Scientist: The target is the Rab GTPase-activating protein tbc-8 from Caenorhabditis elegans, and the site is a mostly helical surface rich in charged residues. The binder is a nanobody, and numbering runs sequentially along each chain shown.

The target sequence is: INTKEVRRMAWPYLLGLFEWNESPESRLEQFTSQYWQDIEEWRVLEAEVRRRDEEAFRAARARKAASPVREESCDVFEDPNEPTCSQHYDRENLITLFRANLHRIDKDVERCDRNLMFFSNKDNLESLRRVMYTYVRRNLEEGYTQGMCDLLAPLLVTFEDEALTLECFSLLMLRQRGKFPQRPGMSKCLLNLRSLIQVVDPQIYALISDIDYAQALSFAFRWFLLDFKRELSYECTYKVWEVIWAAQ

The starting nanobody is: EVQLVESGGRLVRTGGSLRLSCAASGFRFDMNAMGWFRQAPGKEREVVAAISWSGDSTYYADSVKGRFTISRDNAKNTVYLQMNSLKPEDTAVYYCAKDESILEDIYTPSAYDFWGQGTQVTVSS

This is the structural model for those sequences.
């Protein structure tokens, strides 16, 4: 039995998808059935997104006659104040919101872990994309934030099962929710790091003690945002993640 | 990784024709607008033609309109530039480029994230 097979069995329990006394077979079947049903739904929305992309091309072509250079101006498509908070969306708003999220996802997926052999296979990149699309469709009020693919990818590599990956990722994101921009969980992580520096290296602590902690420790934002995923090899990342998950 | 590989550039006489190809990999080709750009020695890179993800909508710079045709084959992940009635001023390195994001500008090179290495087209008088 290799380490990857052990992780496939243990990670759903560590993330809290299953109770330790639980036998999961019927729930796995439910997850798979629901996953493909969700895909059927958002494929209809994706077709509308593609139509909107065609319209956007035509609009961009027309804008050349009016302005040779567009500064970063606020268009309605990227309004940060759109009403996304746990609301029913009418069809038009749903398509608009989904479109913006799909484009953010596509950008990150094309760049995610391209040095890993698993993702040299185009089918595995498409699996990553499908899982992420499905997650964001279920969680439109949260939406897509840069870096989510970095958290999703190791799960997909380990499970090689899109539905199970989605369910485990959803639980991982519940743990991570407070660390995404301007949330108290990130402040707590940085303050704990400062306290650890005080104990471990008082000379470094003395250098930073007069500076705002967020400014002084800005180099660690990515460490905590992505649970060190961008700092470590996959094998080391797995070990760190297992420690973090078990400590909950 | 995203890869764009241009081919087909060569020396051709004024009035001749040439077809450029750009083979794409490493991204979802059927959801991305594509562009052809060119750069003559000592000049800025400029847009020649652009094509929507479906191929239904196209753009051509005024200097090439009626002479050049951009097309794509989403099944083969390839974009083409058919160049007819070539003139010496068409001499340049031609680049294939990919727009990865919501397209707000099809004209400036900075709106495109990935580029091929280029293929030289030379039109002799």
């Amino acid at each position: 039995i290799n380490t990857k097979e052990v992780r496939r069995m243990a990670w759903p329990y560590l993330l809290g998808l299953f109770e330790w006394n639980e036998s999961p077979e019927s729930r796995l079947e439910q997850f798979t059935s629901q996953y493909w049903q969700d895909i059927e739904e958002w494929r209809v929305l994706e077709a509308e997104v593609r139509r909107r992309d065609e319209e956007a091309f035509r609009a961009a072509r027309a804008r050349k006659a009016a302005s040779p250079v567009r500064e970063e101006s606020c268009d309605v498509f990227e309004d940060p104040n759109e009403p996304t908070c746990s609301q029913h969306y009418d069809r038009e708003n749903l398509i608009t919101l989904f479109r913006a999220n799909l484009h953010r996802i596509d950008k990150d997926v094309e760049r995610c872990d391209r040095n890993l052999m698993f993702f040299s296979n185009k089918d595995n990149l498409e699996s990553l994309r499908r899982v992420m699309y499905t997650y964001v469709r279920r969680n439109l009020e949260e939406g897509y934030t840069q870096g989510m693919c970095d958290l999703l990818a190791p799960l997909l590599v380990t499970f090689e099962d899109e539905a199970l990956t989605l369910e485990c990722f959803s639980l991982l994101m519940l743990r991570q929710r407070g660390k995404f921009p301007q949330r108290p969980g990130m402040s707590k992580c940085l303050l704990n790091l400062r306290s650890l520096i005080q104990v471990v290296d008082p000379q470094i602590y003395a250098l930073i003690s007069d500076i705002d902690y967020a400014q002084a420790l800005s180099f660690a934002f990515r460490w905590f945002l992505l649970d060190f995923k961008r700092e470590l090899s996959y094998e080391c990342t797995y070990k760190v993640w297992e420690v973090i998950w078990a400590a909950q | 990784e995203v890869q764009l590989v241009e081919s087909g550039g060569r020396l051709v006489r004024t009035g001749g024709s040439l077809r450029l190809s750009c083979a794409a990999s490493g991204f979802r080709f059927d959801m991305n607008a594509m562009g052809w750009f060119r750069q003559a020695p000592g000049k800025e890179r400029e847009v020649v033609a652009a094509i929507s993800w479906s191929g239904d909508s196209t753009y051509y710079a005024d200097s090439v309109k009626g002479r050049f045709t951009i097309s794509r084959d989403n099944a083969k992940n390839t974009v083409y530039l058919q160049m007819n009635s070539l003139k010496p001023e068409d001499t340049a390195v031609y680049y294939c480029a990919k727009d990865e994001s919501i397209l707000e500008d099809i004209y400036t090179p900075s709106a495109y994230d990935f580029w091929g290495q280029g293929t030289q087209v030379t039109v002799s008088s």

How do the two meet?

Colleague: Every structure and outcome here is a computational prediction about the interface, with nothing measured. The binder's CDR1 lies against target Glu46, Arg50 and Glu110, and CDR2 gathers around target Glu54, Phe57 and Arg61. CDR3 touches that same helical stretch and also reaches target His103 and Lys107.

Scientist: Take the best design so far as the parent sequence for each comparison. What does Met31Lys/Lys98Arg do?

Colleague: Predicted binding is far weaker. In the parent sequence, Met31 rests against target Arg50, and Lys98 forms a salt bridge with target Glu110. The mutant has no reliable placement. A lysine beside Arg50 may be repelled, but either substitution could be responsible.

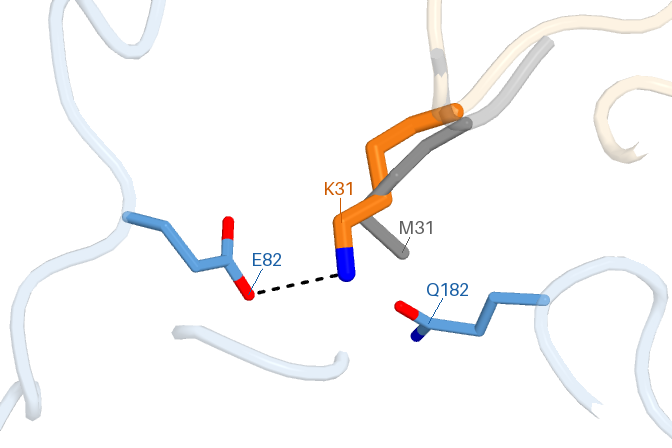
Met31Lys, with the old binder overlaid on the new pose, the old side chain gray, the new one orange, and target Glu82 and Gln182 blue. In every panel, a dashed line is a polar contact in that particular model; the text goes by what most predictions agree on, which may be fewer bonds.

Scientist: And Ala33Tyr?

Colleague: It comes out far behind in the prediction. Binder Ala33 puts its methyl group against target Phe57, and with tyrosine there the binding arrangement becomes uncertain. There is probably no room for a ring.

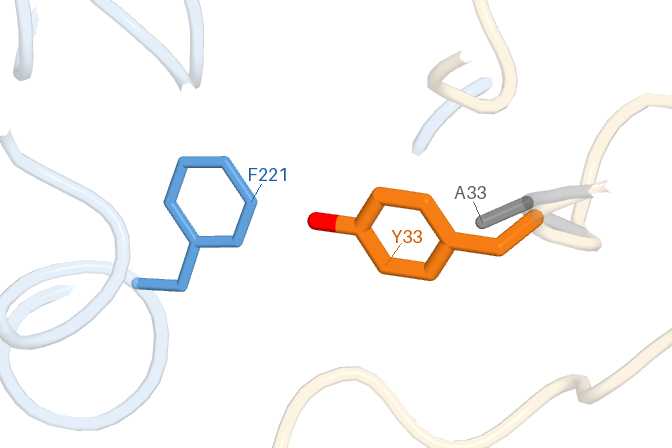
Ala33Tyr, with the old binder overlaid on the new pose and target Phe221 drawn.

Scientist: What about Met31Trp/Leu103Gly?

Colleague: Computed binding goes up, and this becomes the parent sequence. Binder Trp31 keeps methionine's contact with target Arg50 and adds target Glu46 and Leu102. Its broad ring suits the long carbon stems of those side chains. Binder Leu103 only grazes the target, and glycine still brushes target Ala56 and Phe57. Elsewhere, binder Tyr107 loses its hydrogen bonds to the target backbone. The wider packing plausibly outweighs that loss, though neither substitution is tested alone.

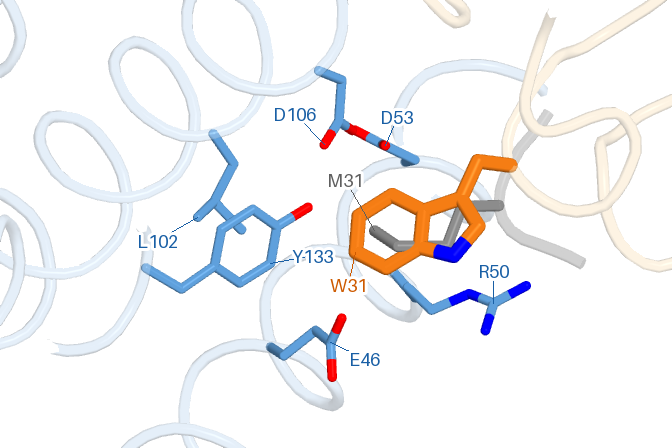
Met31Trp among target residues including Glu46, Arg50 and Leu102.

Scientist: How does Ala50Glu/Gly103Leu fare?

Colleague: Predicted affinity is much lower, and no dependable pose emerges. Binder Ala50 sits against target Phe57, where a longer, charged side chain would probably be costly to bury. Restoring the binder's Leu103 could contribute too.

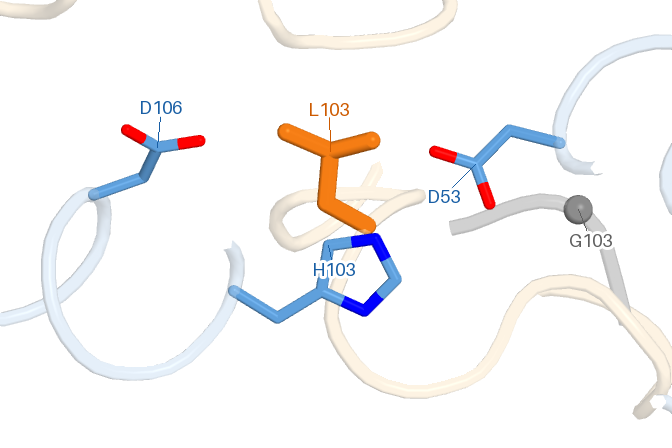
Gly103Leu, with the old binder overlaid on the new pose and target Asp53, His103 and Asp106 drawn.

Scientist: And Ala50Val/Gly103Leu?

Colleague: The predicted effect is strongly negative, again without a trustworthy pose. Valine is uncharged, so charge cannot explain both mutants. Crowding between binder position 50 and target Phe57 would fit both, but they also share Leu103, although the starting design accommodates that leucine.

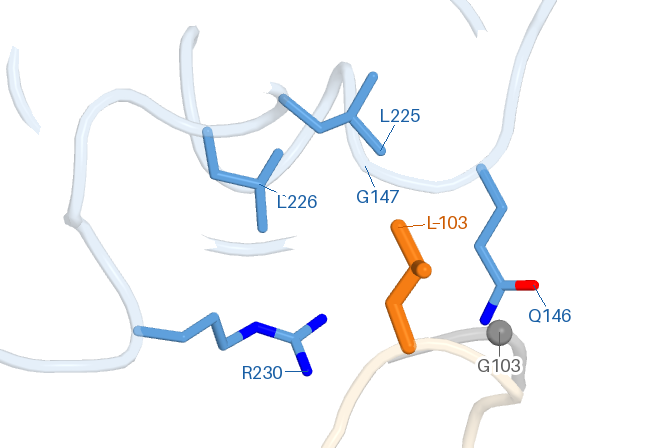
Gly103Leu, with the old binder overlaid on the new pose and target residues including Gln146, Leu225 and Arg230.

Scientist: What happens with Phe27Asn/Tyr59Arg?

Colleague: Computed binding drops sharply. In the parent sequence, Phe27 just brushes target Glu110, while Tyr59 lies against target Arg61 and Lys64. The mutant cannot be placed with confidence. Arginine may be repelled by those positive neighbours, and losing either aromatic ring could also matter.

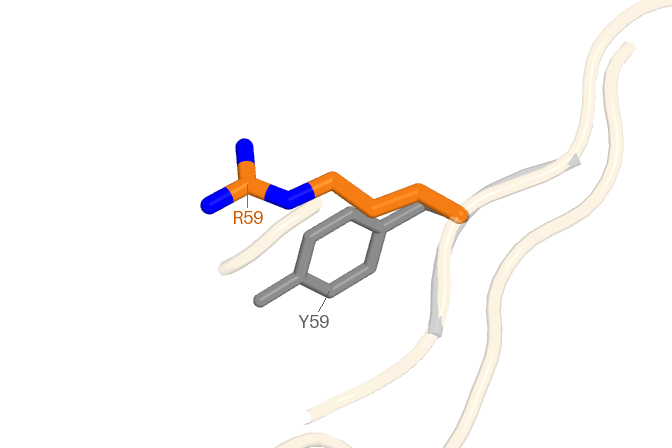
Tyr59Arg, with the old binder overlaid on the new pose.

Scientist: What does Ala50Tyr/Tyr59Met give?

Colleague: Much weaker predicted binding, with a pose too uncertain to read contacts from. Methionine removes the ring lying against target Arg61 and Lys64, and tyrosine adds bulk beside target Phe57. That fits a tight space at binder position 50, though each substitution there comes with a second one.

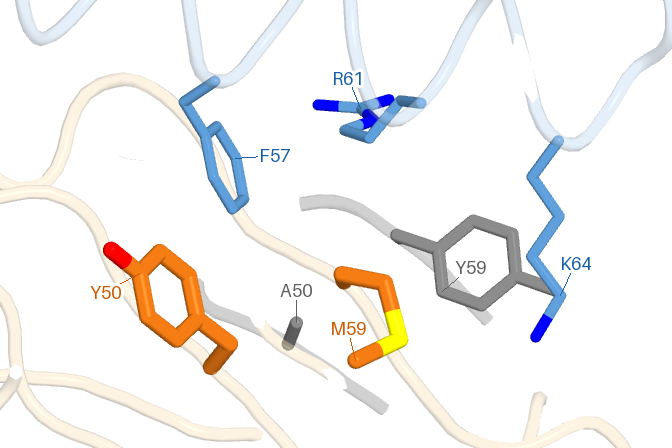
Tyr59Met and Ala50Tyr with target Phe57, Arg61 and Lys64.

Scientist: How about Arg28Trp/Trp53Tyr?

Colleague: This mutant falls far behind in the prediction, and where it sits is unclear. Binder Arg28 lies along target Arg129 despite their like charges. Binder Trp53 both leans on target Arg50 and hydrogen-bonds to its backbone. Tyrosine holds its hydrogen-bond donor in a different place and may not manage both jobs, or the bulky Trp28 may fit poorly.

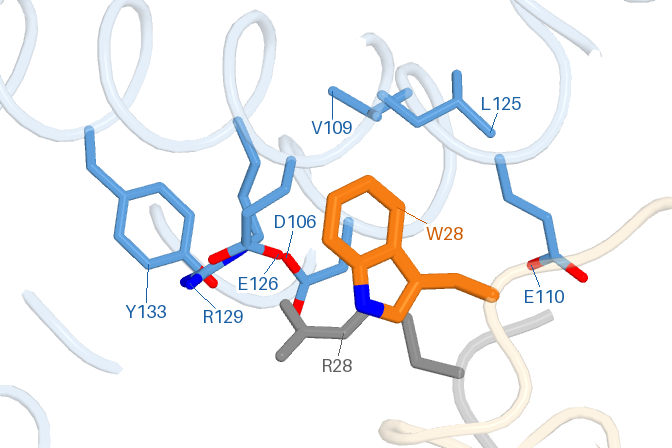
Arg28Trp among target residues including Glu126, Arg129 and Tyr133.

Scientist: And Tyr59Trp/Phe114Tyr?

Colleague: Predicted affinity is higher, so both join the parent sequence. Binder Trp59 stays against target Arg61 but gives up Lys64. Binder Tyr114 lightly touches target Glu110 and Arg111, where phenylalanine makes no consistent contact. Binder Tyr107 also settles against target Ala60 and regains its hydrogen bonds to the backbone of Ala60 and Arg61. A larger ring may suit arginine's flat charged group and help seat CDR3, but the gain belongs to the pair.

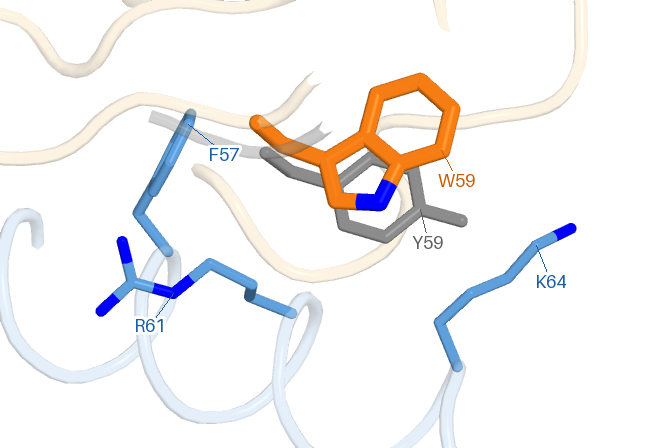
Tyr59Trp with target Phe57, Arg61 and Lys64.

Scientist: What does Ser54Thr do?

Colleague: Computed binding goes down steeply. Binder Ser54 hydrogen-bonds to target Glu54. Threonine keeps a hydroxyl, yet the mutant finds no convincing pose. Its extra methyl may crowd the loop or turn the hydroxyl away from the glutamate.

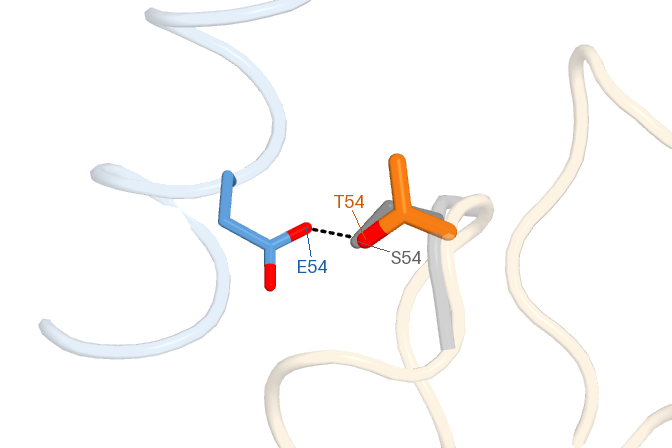
Ser54Thr with target Glu54.

Scientist: And Ile102Tyr?

Colleague: The predicted effect is positive, and the substitution is carried forward. Like isoleucine, binder Tyr102 contacts target His103 and hydrogen-bonds through its backbone to target Arg99, but it trades packing against Arg99 for target Asp53. The longer ring, with its polar tip, seems suited to spanning these polar helical faces. Binder Arg28, Glu100 and Glu104 also gain contacts with target Glu126, Lys107 and Ala56, respectively.

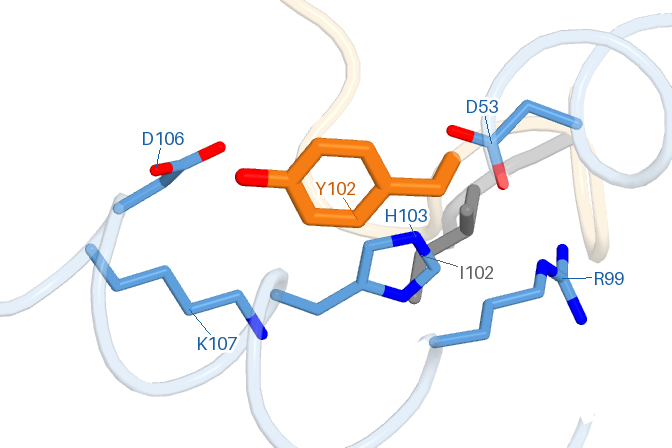
Ile102Tyr among target residues including Asp53, Arg99 and His103.

Scientist: What about Asp56Lys?

Colleague: Predicted binding is essentially unchanged, so the parent sequence keeps Asp56. That aspartate sits near the similarly charged target Glu54. Lysine removes the mismatch but only skims the glutamate, which suggests that charge here matters little.

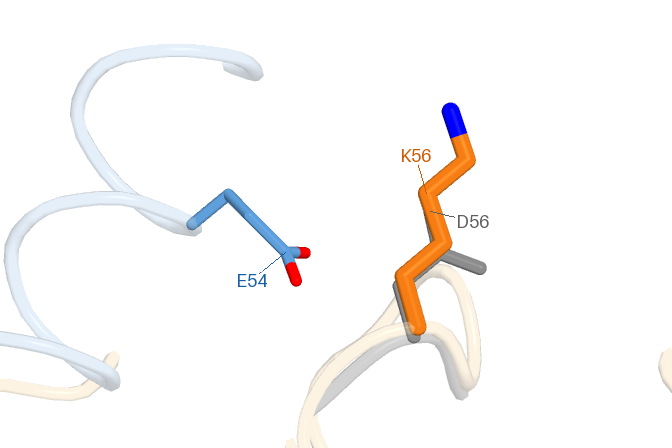
Asp56Lys with target Glu54.

Scientist: How does Arg28Asp/Asp30Tyr compare?

Colleague: It comes out about level in the prediction and is not kept. Binder Arg28's salt bridges to target Glu46 and Glu126 and its hydrogen bond to Tyr133 give way to a bridge from Asp28 to target Lys122, and the like-charge pairing with target Arg129 goes. Binder Tyr30 loses aspartate's salt bridge and backbone hydrogen bond to target Arg50. Binder Trp31 and Ser57 also shed contacts, but Phe27 and Phe29 gain packing against target Leu125 and Glu110, perhaps compensating.

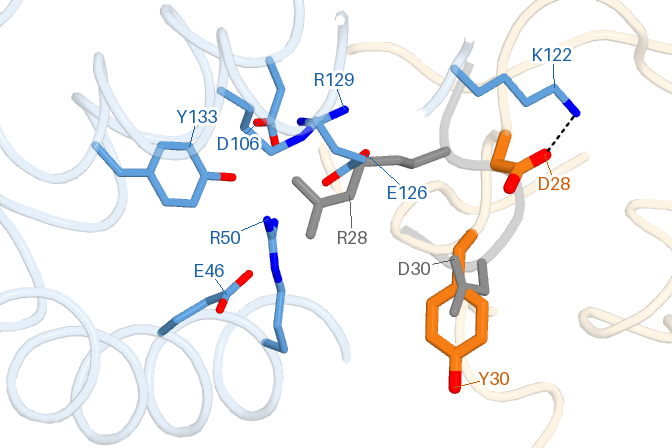
Arg28Asp and Asp30Tyr among target residues including Glu46, Arg50, Lys122 and Glu126.

Scientist: And Tyr107Glu/Tyr114Gln?

Colleague: Predicted affinity is slightly lower, so the parent sequence stands. Binder Glu107 makes a salt bridge with target Lys64 but lacks tyrosine's packing against target Ala60 and its hydrogen bonds to the backbone of Ala60 and Arg61. Binder Gln114 loses the light touch on target Glu110 and Arg111, and binder Asp30 loses its salt bridge. New contacts from binder Tyr102, Gly103 and Ile106 may soften the cost.

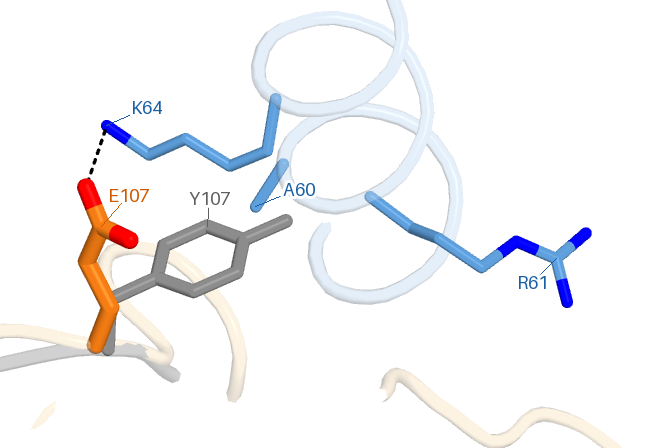
Tyr107Glu with target Ala60, Arg61 and Lys64.

Scientist: Which design ranks highest overall?

Colleague: The one carrying Met31Trp/Tyr59Trp/Ile102Tyr/Leu103Gly/Phe114Tyr. Its predicted binding is far stronger than the starting design's, and its interface is modelled with confidence.

Its sequence is: EVQLVESGGRLVRTGGSLRLSCAASGFRFDWNAMGWFRQAPGKEREVVAAISWSGDSTWYADSVKGRFTISRDNAKNTVYLQMNSLKPEDTAVYYCAKDESYGEDIYTPSAYDYWGQGTQVTVSS

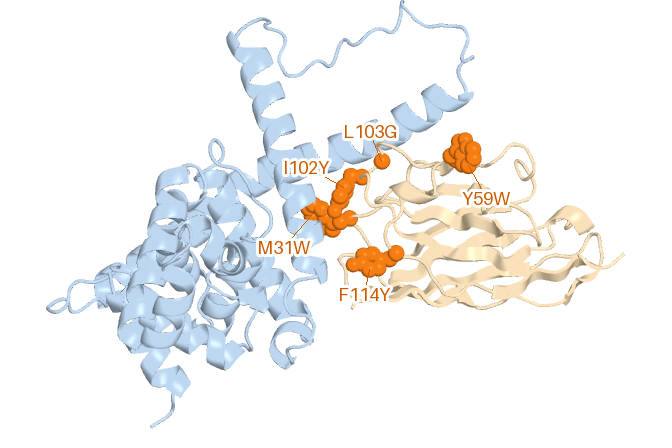
The whole final complex, with the target pale blue, the binder pale orange, and side chains that differ from the start as orange spheres.

Scientist: So what does this target want from a binder?

Colleague: The predictions favor aromatic rings against its polar helices: binder Trp31 on target Glu46 and Arg50, Trp59 on target Arg61, and Tyr102 between target Asp53 and His103. Only Tyr102 is supported by a single substitution, since the tryptophans arrive with Gly103 and Tyr114. Around target Phe57 they favor small side chains, with alanine at binder position 33 and probably 50, and they favor binder Ser54 facing target Glu54. The best design also keeps binder Trp53 and Tyr107 hydrogen-bonded to the target backbone, and Lys98 paired with target Glu110.

Charge appears more flexible at binder position 56, and at 28 and 30 when they change together. The predictions argue against bulk beside target Phe57, branching at binder position 54 and, less certainly, positive charge facing target Arg50 or Arg61.